Nanobody design against ribosomal protein L7A

The target is large subunit ribosomal protein L7A, or possibly one domain of it. The binder is a 119-residue nanobody, numbered sequentially along its chain rather than by an antibody scheme. All structures and binding effects here are computational predictions, with no experimental measurements behind them.

Target sequence: MSSNKIGSSKIVIGAKQTLKAVTNDKALKVYIARDAEEHVTKKIIDVCKIKSINIIYVDTMKELGEMCGIDVGAATAAELK

Starting nanobody: QVQLVESGGGLVQAGGSLRLSCAASGSGGSFASMGWYRQAPGKQRELVATITSGGTITYADSVKGRFTISRDNAKNTVYLQMNSLKPEDTAVYYCRHMVRDGAIFTIYWGQGTQVTVSS

Co-folded model of the target and the binder:
Amino acid sequence: MSSNKIGSSKIVIGAKQTLKAVTNDKALKVYIARDAEEHVTKKIIDVCKIKSINIIYVDTMKELGEMCGIDVGAATAAELK
Amino acid sequence: QVQLVESGGGLVQAGGSLRLSCAASGSGGSFASMGWYRQAPGKQRELVATITSGGTITYADSVKGRFTISRDNAKNTVYLQMNSLKPEDTAVYYCRHMVRDGAIFTIYWGQGTQVTVSS
């Protein structure tokens, strides 16, 4: 997520919040788990392609959840502007 | 804004122990999680241990049984007790504090404290 910076960053976690962020032009970059179901991630991917938002793929929902610091898996997350 | 004060690092011989602490102060939302990550030279930052507001504790496989994370809610401070230290535990250890305000999570990182384990 914010591996290069000392300080703070803001994120939203989950498909609903990620889609909201990309649709409202608040997403700096988007993370998507490769093992998430297509119906969860397809619309987010489509919007990111249209808006040229950088997508970073993570191998598993478990890994993405761990990167976000939560105790469950996450299908998607967005780092906010 | 949240400020993090880390302490407890240093030089120790293999088999020794250290106790790290990280105190969070200021306001940025509701406590969501606190924990420790580490970064060795030439490697990416990796999870060591975390504790969530729900009480779920997670450890990296490499530290299970040797490290113990705990939190003092009154002091908003997280501790990492590191026992049976090995040279491969040598790294800069960063405190990570996450708070939640509505749907937005804010992640704060400490400055890092060096842990060096000599053989």

The site has two main parts: a strand running from target Ser8 to Ile13, and the end of a helix leading into a loop, from target Met67 to Asp71. In the starting model, the binder's CDR3 lies along the strand, with backbone hydrogen bonds from Phe105, Ile107 and the adjoining framework residue Trp109 to target Ile11, Ser9 and Gly7, respectively. Binder Arg96 hydrogen-bonds to the backbone at the helix end, while Thr52 and Thr56 in CDR2 meet target Asp71. Each round mutates the running best, which begins as this design.

Round 1. The mutations are Thr52 to Ile, Phe105 to Trp and Tyr108 to Phe, and the variant is predicted to bind far less strongly than the running best. Ile52 adds target Gly69 to its contact with Asp71. Trp105 keeps the backbone bond and lies against target Ile11 as well as Ile13, and Phe108 still meets target Ser8. These contacts do not explain the drop, and the starting design stays.

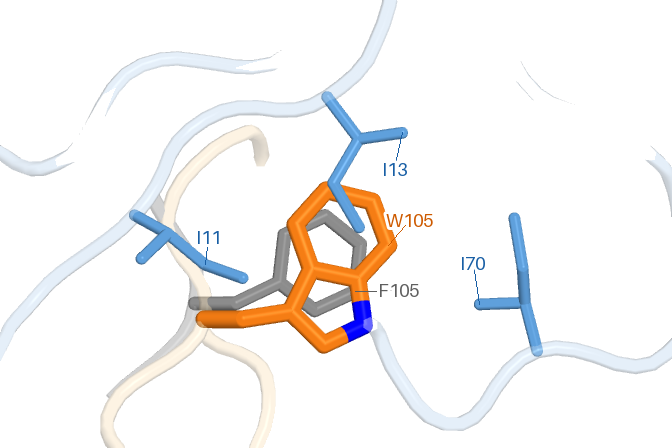
Binder Phe105 to Trp beside target Ile11, Ile13 and Ile70, with the old side chain gray, the new one orange and target residues blue. Throughout, dashed lines are the polar contacts of just the one model drawn; only those that persist from model to model count as bonds in the text.

Round 2. Under Ala103 to Gly, Phe105 to Met, Ile107 to Leu and Tyr108 to Trp, the modelled interface becomes weaker. Ala103 rests on target Gln17, whereas glycine only grazes that area. Met105 and Leu107 preserve the strand pairing, and Trp108 reaches target Ile6 as well as Ser8. Losing the methyl group at 103 and loosening CDR3 may contribute, though the four mutations cannot be separated. None is kept.

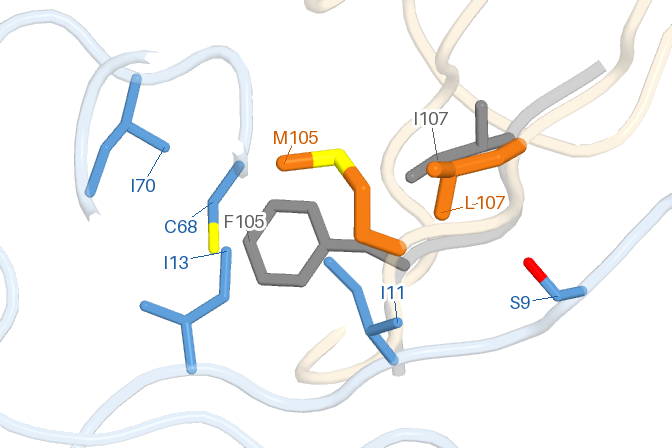
Binder Phe105 to Met and Ile107 to Leu, with target Ser9, Ile11, Ile13, Cys68 and Ile70.

Round 3. With Ala103 to Val and Phe105 to Tyr, in silico affinity improves over the running best. Val103 holds the contact with target Gln17 using a larger, branched side chain. Tyr105 keeps the backbone bond and extends its side-chain contacts from target Ile13 to Ile11 and Ile70, bridging the strand and the loop. Fuller coverage of this hydrophobic patch is a plausible cause, although either mutation could be responsible. Both are carried forward.

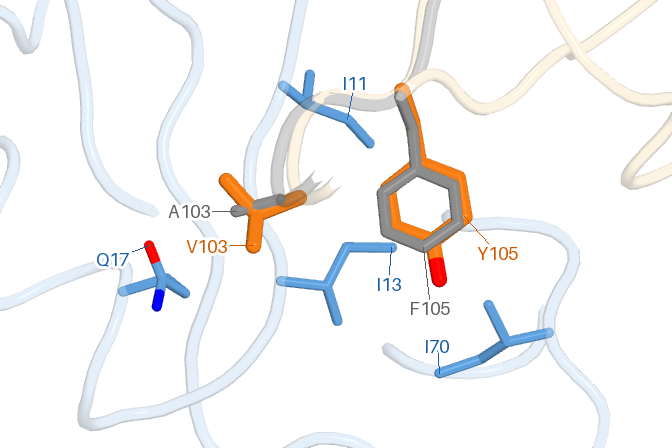
Binder Phe105 to Tyr and Ala103 to Val, with target Ile11, Ile13, Gln17 and Ile70.

Round 4. Once Thr52 to Arg, Ile104 to Tyr and Ile107 to His are introduced, binding is expected to fall sharply. Arg52 forms a salt bridge with target Asp71, Tyr104 adds contact with target Val12, and His107 adds target Cys68. However, binder Thr56 and Thr106 lose their hydrogen bonds to target Asp71 and Lys10, and polar histidine may be a poor neighbour for target Ile11. The running best is unchanged.

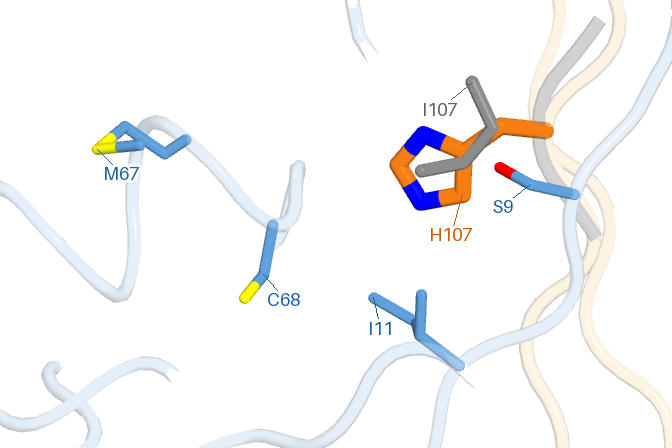
Binder Ile107 to His, with target Ser9, Ile11, Met67 and Cys68.

Round 5. Under Thr52 to Leu, Arg96 to Trp and Tyr105 to Phe, interaction with the target is predicted to be disfavoured. Leu52 gives up a hydrogen bond to target Asp71 for broader contact, and the binder backbone at 53 and 54 gains bonds to the same loop. Trp96 loses arginine's bond to the target Met67 backbone and finds no lasting partner, while Phe105 no longer reaches target Ile70. These losses seem to outweigh the gains, and the variant is dropped.

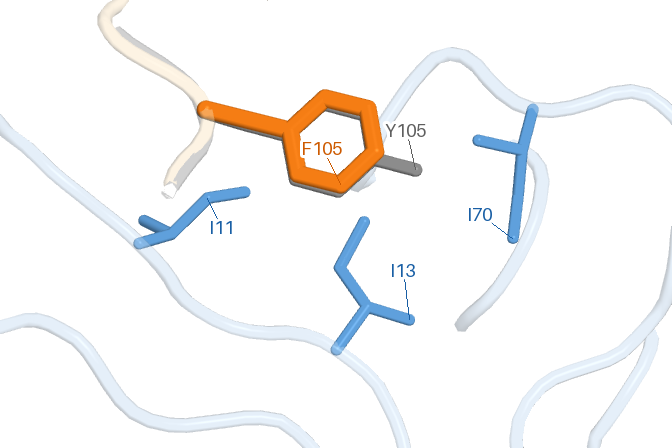
Binder Tyr105 to Phe, with target Ile11, Ile13 and Ile70.

Round 6. The variant with Arg96 to Glu, Val103 to Gly, Tyr105 to His and Tyr108 to Leu is predicted to bind much less strongly. It yields no reliable model of the complex, so its contacts are unknown. Glutamate cannot donate arginine's hydrogen bond to a backbone carbonyl, and the other mutations all shrink side chains that touch the target, so several causes are possible. Nothing is carried forward.

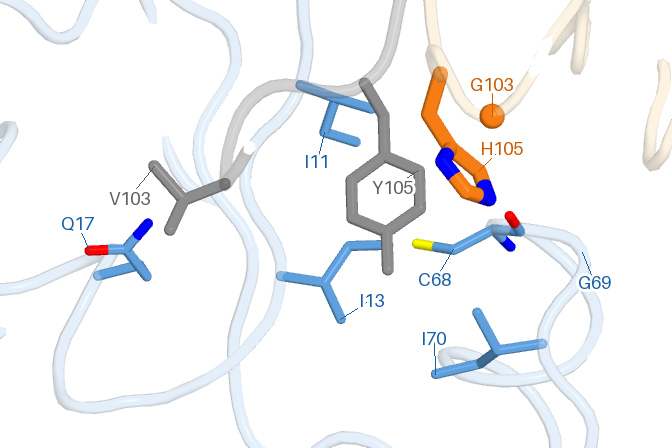
Binder Tyr105 to His and Val103 to Gly, with target Ile11, Ile13, Gln17 and Cys68 to Ile70.

Round 7. With Thr56 to Ser, Ile107 to Asp and Tyr108 to Leu, the computed interface becomes much weaker. Asp107 keeps its backbone bond to target Ser9 but loses the side-chain contact with Ile11, and a charge beside that hydrophobic residue is probably costly. Ser56 no longer hydrogen-bonds to target Asp71, nor binder Thr106 to target Lys10. Leu108 still meets target Ser8. The running best stands.

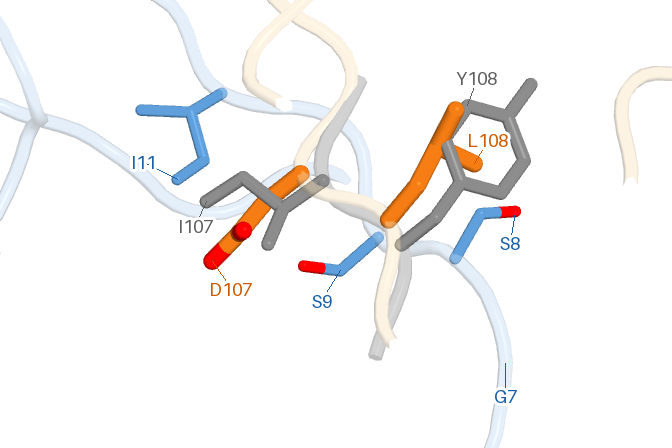
Binder Ile107 to Asp and Tyr108 to Leu, with target Gly7, Ser8, Ser9 and Ile11.

Round 8. For Tyr105 to Asn, Ile107 to Tyr and Tyr108 to Asn, in silico affinity declines. Asn105 and Tyr107 add hydrogen bonds to the backbone of target Ile11 and Cys68, respectively, and Asn108 stays against target Ser8. But position 105 no longer covers the target's isoleucines, and binder Thr52 leaves target Asp71. The new polar bonds apparently fail to repay these losses, and the mutations are discarded.

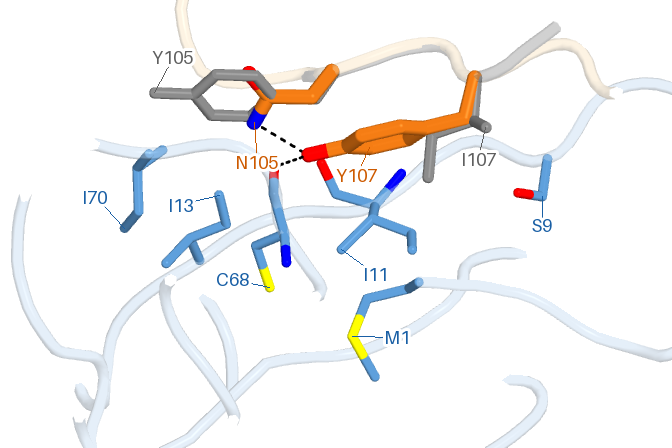
Binder Ile107 to Tyr and Tyr105 to Asn, with target Met1, Ser9, Ile11, Ile13, Cys68 and Ile70.

Round 9. After Thr52 to Phe, Thr58 to Ala, Thr106 to His and Ile107 to Val, binding is expected to decrease. Phe52 spreads over target Gly69 to Asp71, but the hydrogen bonds to Asp71 from binder positions 52 and 56 disappear. Ala58 loses touch with target Glu66, and His106 meets target Lys10 without threonine's hydrogen bond. Val107 makes the same contacts as isoleucine. Several small losses may add up, and none of the mutations is kept.

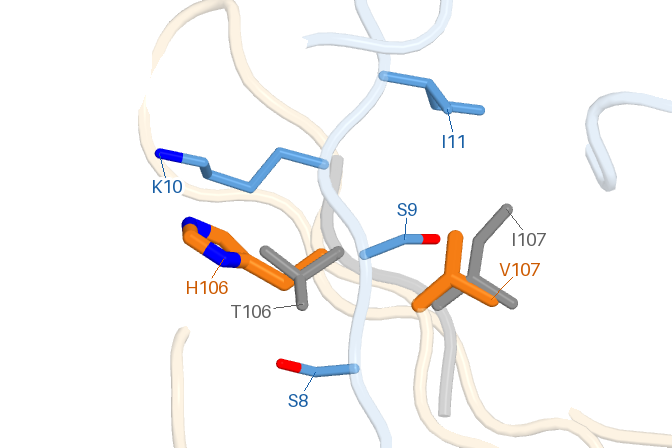
Binder Ile107 to Val and Thr106 to His, with target Ser8 to Ile11.

Round 10. Under Met34 to Trp and Gly54 to Ser, the predicted interaction is essentially unaffected. Position 34 in CDR1 has no persistent contact with the target as either residue. Ser54 turns a glancing contact with target Asp71 into a hydrogen bond, as suits a hydroxyl near a carboxylate. That bond is either worth little here or offset by Trp34, and the running best is retained.

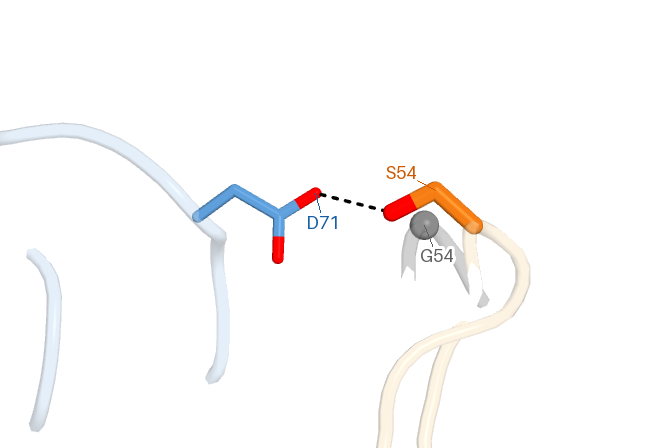
Binder Gly54 to Ser, with target Asp71.

Round 11. The variant with Gly28 to Ser, Ser30 to Thr, Ala32 to Val and Met98 to Val is predicted to bind more strongly. Positions 28 and 30 stay off the target, and Val32 brushes target Ile70 as well as Gly69. Val98 sits more lightly against target Cys68 and Gly69 than methionine does, and binder Thr56 loses its bond to target Asp71. The contacts do not explain the gain, though less flexible binder loops might. All four mutations enter the running best.

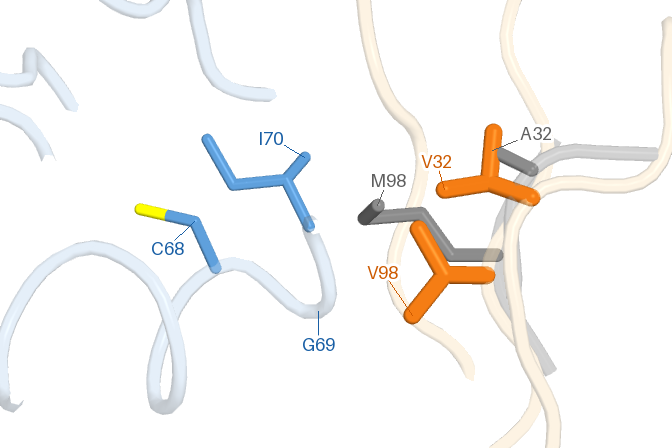
Binder Met98 to Val and Ala32 to Val, with target Cys68, Gly69 and Ile70.

Round 12. With Ser33 to Gln and Thr106 to Gln, the modelled interface becomes far weaker. Ser33 hydrogen-bonds to the target Gly69 backbone and Thr106 to target Lys10, whereas the glutamines merely touch those partners. Binder Trp109 also loses its backbone bond to target Gly7. Short hydroxyl side chains seem to fit these gaps better than long amides, and both are retained.

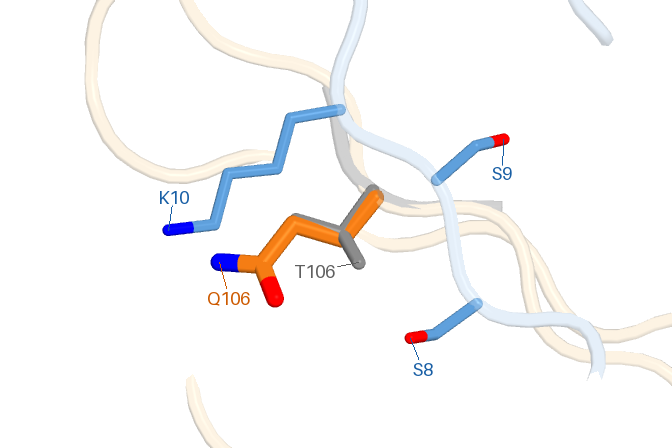
Binder Thr106 to Gln, with target Ser8, Ser9 and Lys10.

Round 13. For Val98 to Ile and Ile104 to Val, in silico affinity declines. Ile98 still only skims target Cys68 and Gly69, and Val104 keeps isoleucine's contacts with target Lys10 and Leu80. Binder Ser33, however, loses its hydrogen bond to target Gly69, perhaps because the larger residue at 98 shifts the fit against that loop. The pair is set aside.

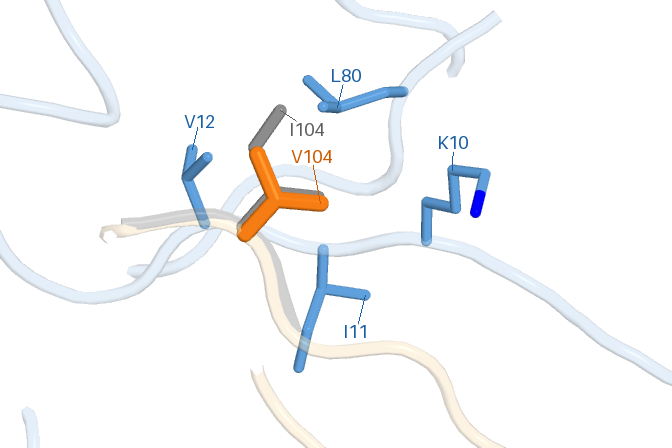
Binder Ile104 to Val, with target Lys10, Ile11, Val12 and Leu80.

Round 14. Once Val32 to Trp, Thr52 to Val, Gly54 to Arg and Arg96 to Asp are made, binding is expected to drop steeply. No dependable binding arrangement emerges. In the running best, Arg96 hydrogen-bonds to the backbone of target Glu66 and Met67, where the helix ends. Exposed carbonyls there should welcome a positive charge and repel an acid, which would also fit round 6, but neither round isolates this position. The running best stays.

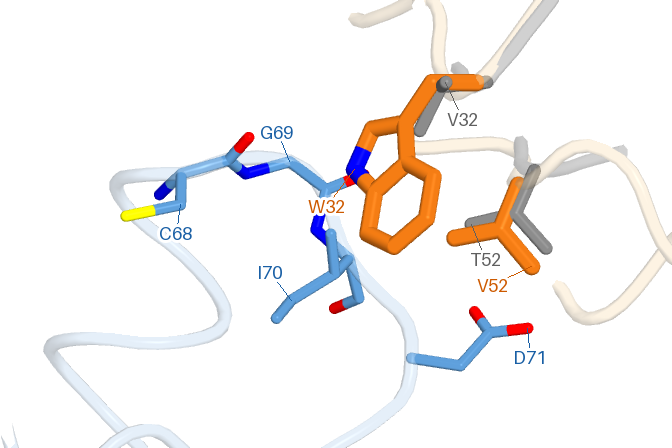
Binder Val32 to Trp and Thr52 to Val, laid onto the earlier design's pose, with target Cys68 to Asp71.

Round 15. Under Thr56 to Pro and Ile104 to Val, the computed interaction is about the same. Pro56, like threonine, is only marginally in contact with target Asp71, and Val104 again meets target Lys10 and Leu80. Binder Thr52 loses its bond to target Asp71, while binder Leu47 gains contact with target Glu66. This points to Ile98 as the likelier problem in round 13, unless Pro56 masks a cost of Val104. Neither mutation is adopted.

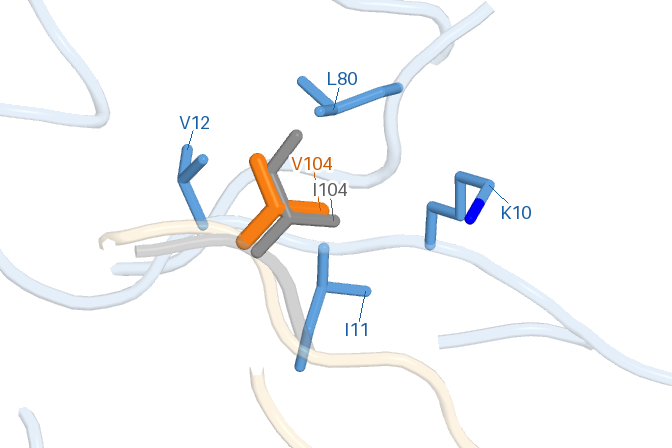
Binder Ile104 to Val, with target Lys10 to Val12 and Leu80.

Round 16. The variant with Val103 to Ala, Tyr105 to Trp and Tyr108 to Arg is predicted to bind far less strongly. Each new residue keeps its predecessor's partners on the target: Gln17 for Ala103, the isoleucine patch for Trp105 and Ser8 for Arg108. The contacts therefore offer no explanation, although Trp105 also accompanies the large drop in round 1. The variant is dropped.

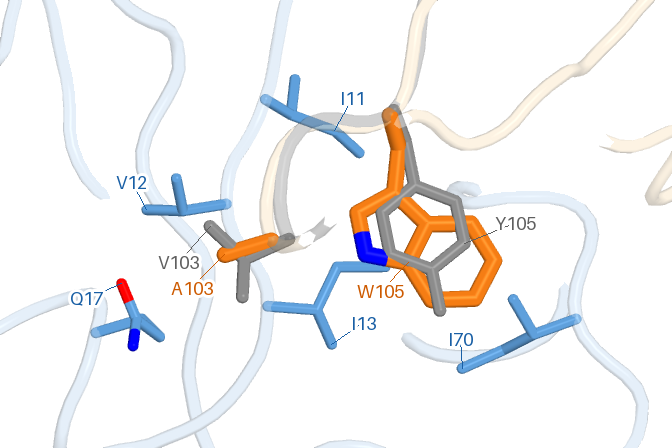
Binder Tyr105 to Trp and Val103 to Ala, with target Ile11, Val12, Ile13, Gln17 and Ile70.

Round 17. With Gly54 to Ser, Val103 to Gly, Tyr105 to Trp and Ile107 to Val, the predicted interface becomes much weaker. The variant cannot be placed on the target with confidence. Ser54 appears tolerated in round 10, so suspicion falls on CDR3, where glycine removes the side chain facing target Gln17 and tryptophan may be too bulky for the isoleucine patch. The running best is unchanged.

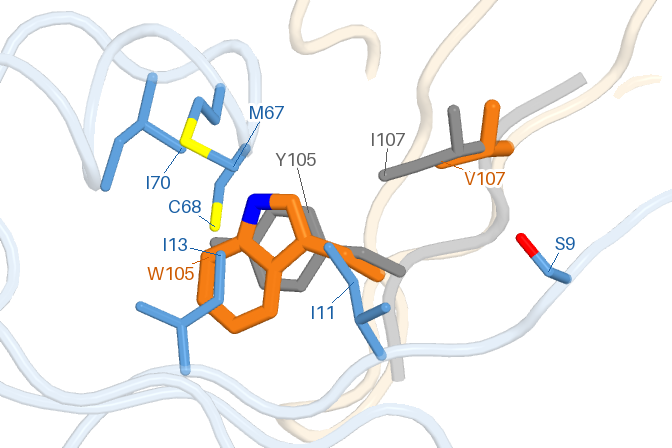
Binder Tyr105 to Trp and Ile107 to Val, with target Ser9, Ile11, Ile13, Met67, Cys68 and Ile70.

Round 18. For Thr52 to His, Gly54 to Ser and Asp101 to Glu, in silico affinity improves. His52 gives up threonine's hydrogen bond and lies against target Ile70 and Asp71, while Ser54 supplies a bond to Asp71. Position 101 remains off the target. Binder Tyr37 gains a hydrogen bond to target Glu66, binder Leu47 also meets Glu66, and binder Ile107 reaches target Met1. His52 and Ser54 may complement each other, but no single mutation can be credited. All three are carried forward.

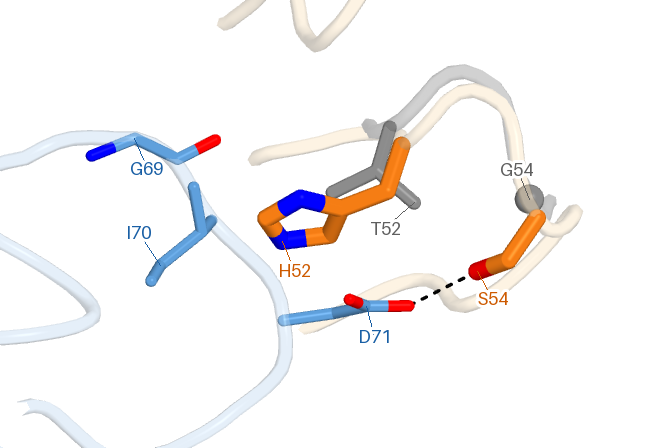
Binder Thr52 to His and Gly54 to Ser, with target Gly69, Ile70 and Asp71.

Round 19. After Val32 to His and Tyr105 to Phe, binding is expected to decrease. His32 makes firmer contact with target Ile70, and Phe105 keeps all of tyrosine's partners, so the mutated positions show no obvious fault. Elsewhere, despite some added contact, binder Tyr37 loses its bond to target Glu66, and binder Ile107 and Gln111 leave target Met1 and Ile6. A small shift of the whole binder may be responsible. Neither mutation is kept.

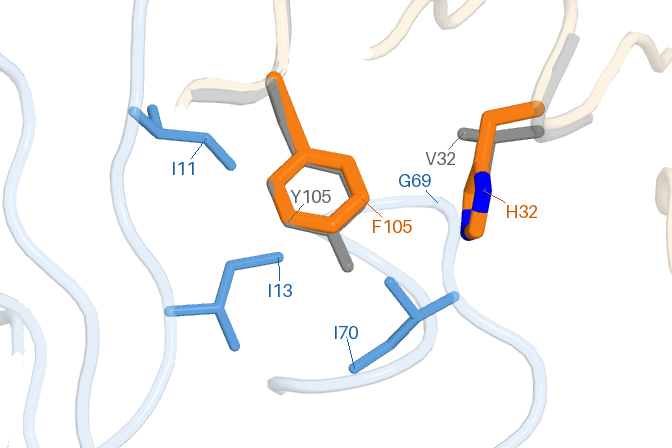
Binder Tyr105 to Phe and Val32 to His, with target Ile11, Ile13, Gly69 and Ile70.

The overall best is the round 18 design, which also carries the mutations from rounds 3 and 11. It is predicted to bind far more strongly than the starting nanobody, and its interface is modelled with confidence.

Final nanobody: QVQLVESGGGLVQAGGSLRLSCAASGSSGTFVSMGWYRQAPGKQRELVATIHSSGTITYADSVKGRFTISRDNAKNTVYLQMNSLKPEDTAVYYCRHVVREGVIYTIYWGQGTQVTVSS

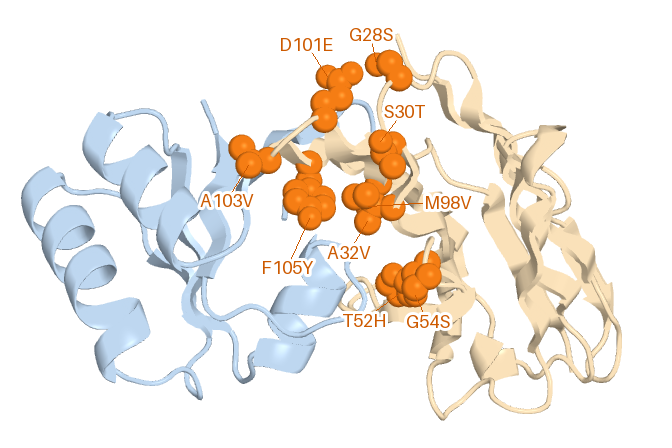
The whole final complex, with the target pale blue, the binder pale orange and side chains that differ from the start as orange spheres.

Along the target's strand, the predictions favour backbone pairing by binder positions 105, 107 and 109, backed by hydrophobic side chains. Binder Tyr105 covers target Ile11, Ile13 and Ile70, and binder Ile107 lies against target Met1, Ile11 and Cys68. Around them, binder Val103 meets target Gln17, a branched aliphatic residue at 104 meets target Lys10 and Leu80, and binder Tyr108 meets target Ser8.

At the helix end and loop, the predictions favour well-placed hydrogen-bond donors: binder Arg96 for the backbone of target Glu66 and Met67, binder Ser33 for target Gly69, binder Ser54 for target Asp71 and binder Tyr37 for the target Glu66 side chain. Histidine fits at binder position 52, and compact valine at 98.

Most mutations are tested in groups, so the cautions are inferences. The predictions argue against an acid at binder position 96, glycine at 103, tryptophan or a small polar residue at 105, a polar or charged residue at 107, and replacing the short hydroxyl side chains at 33 and 106 with longer ones. They also give no reason to chase an extra salt bridge or hydrogen bond at the expense of hydrophobic cover along the target's strand.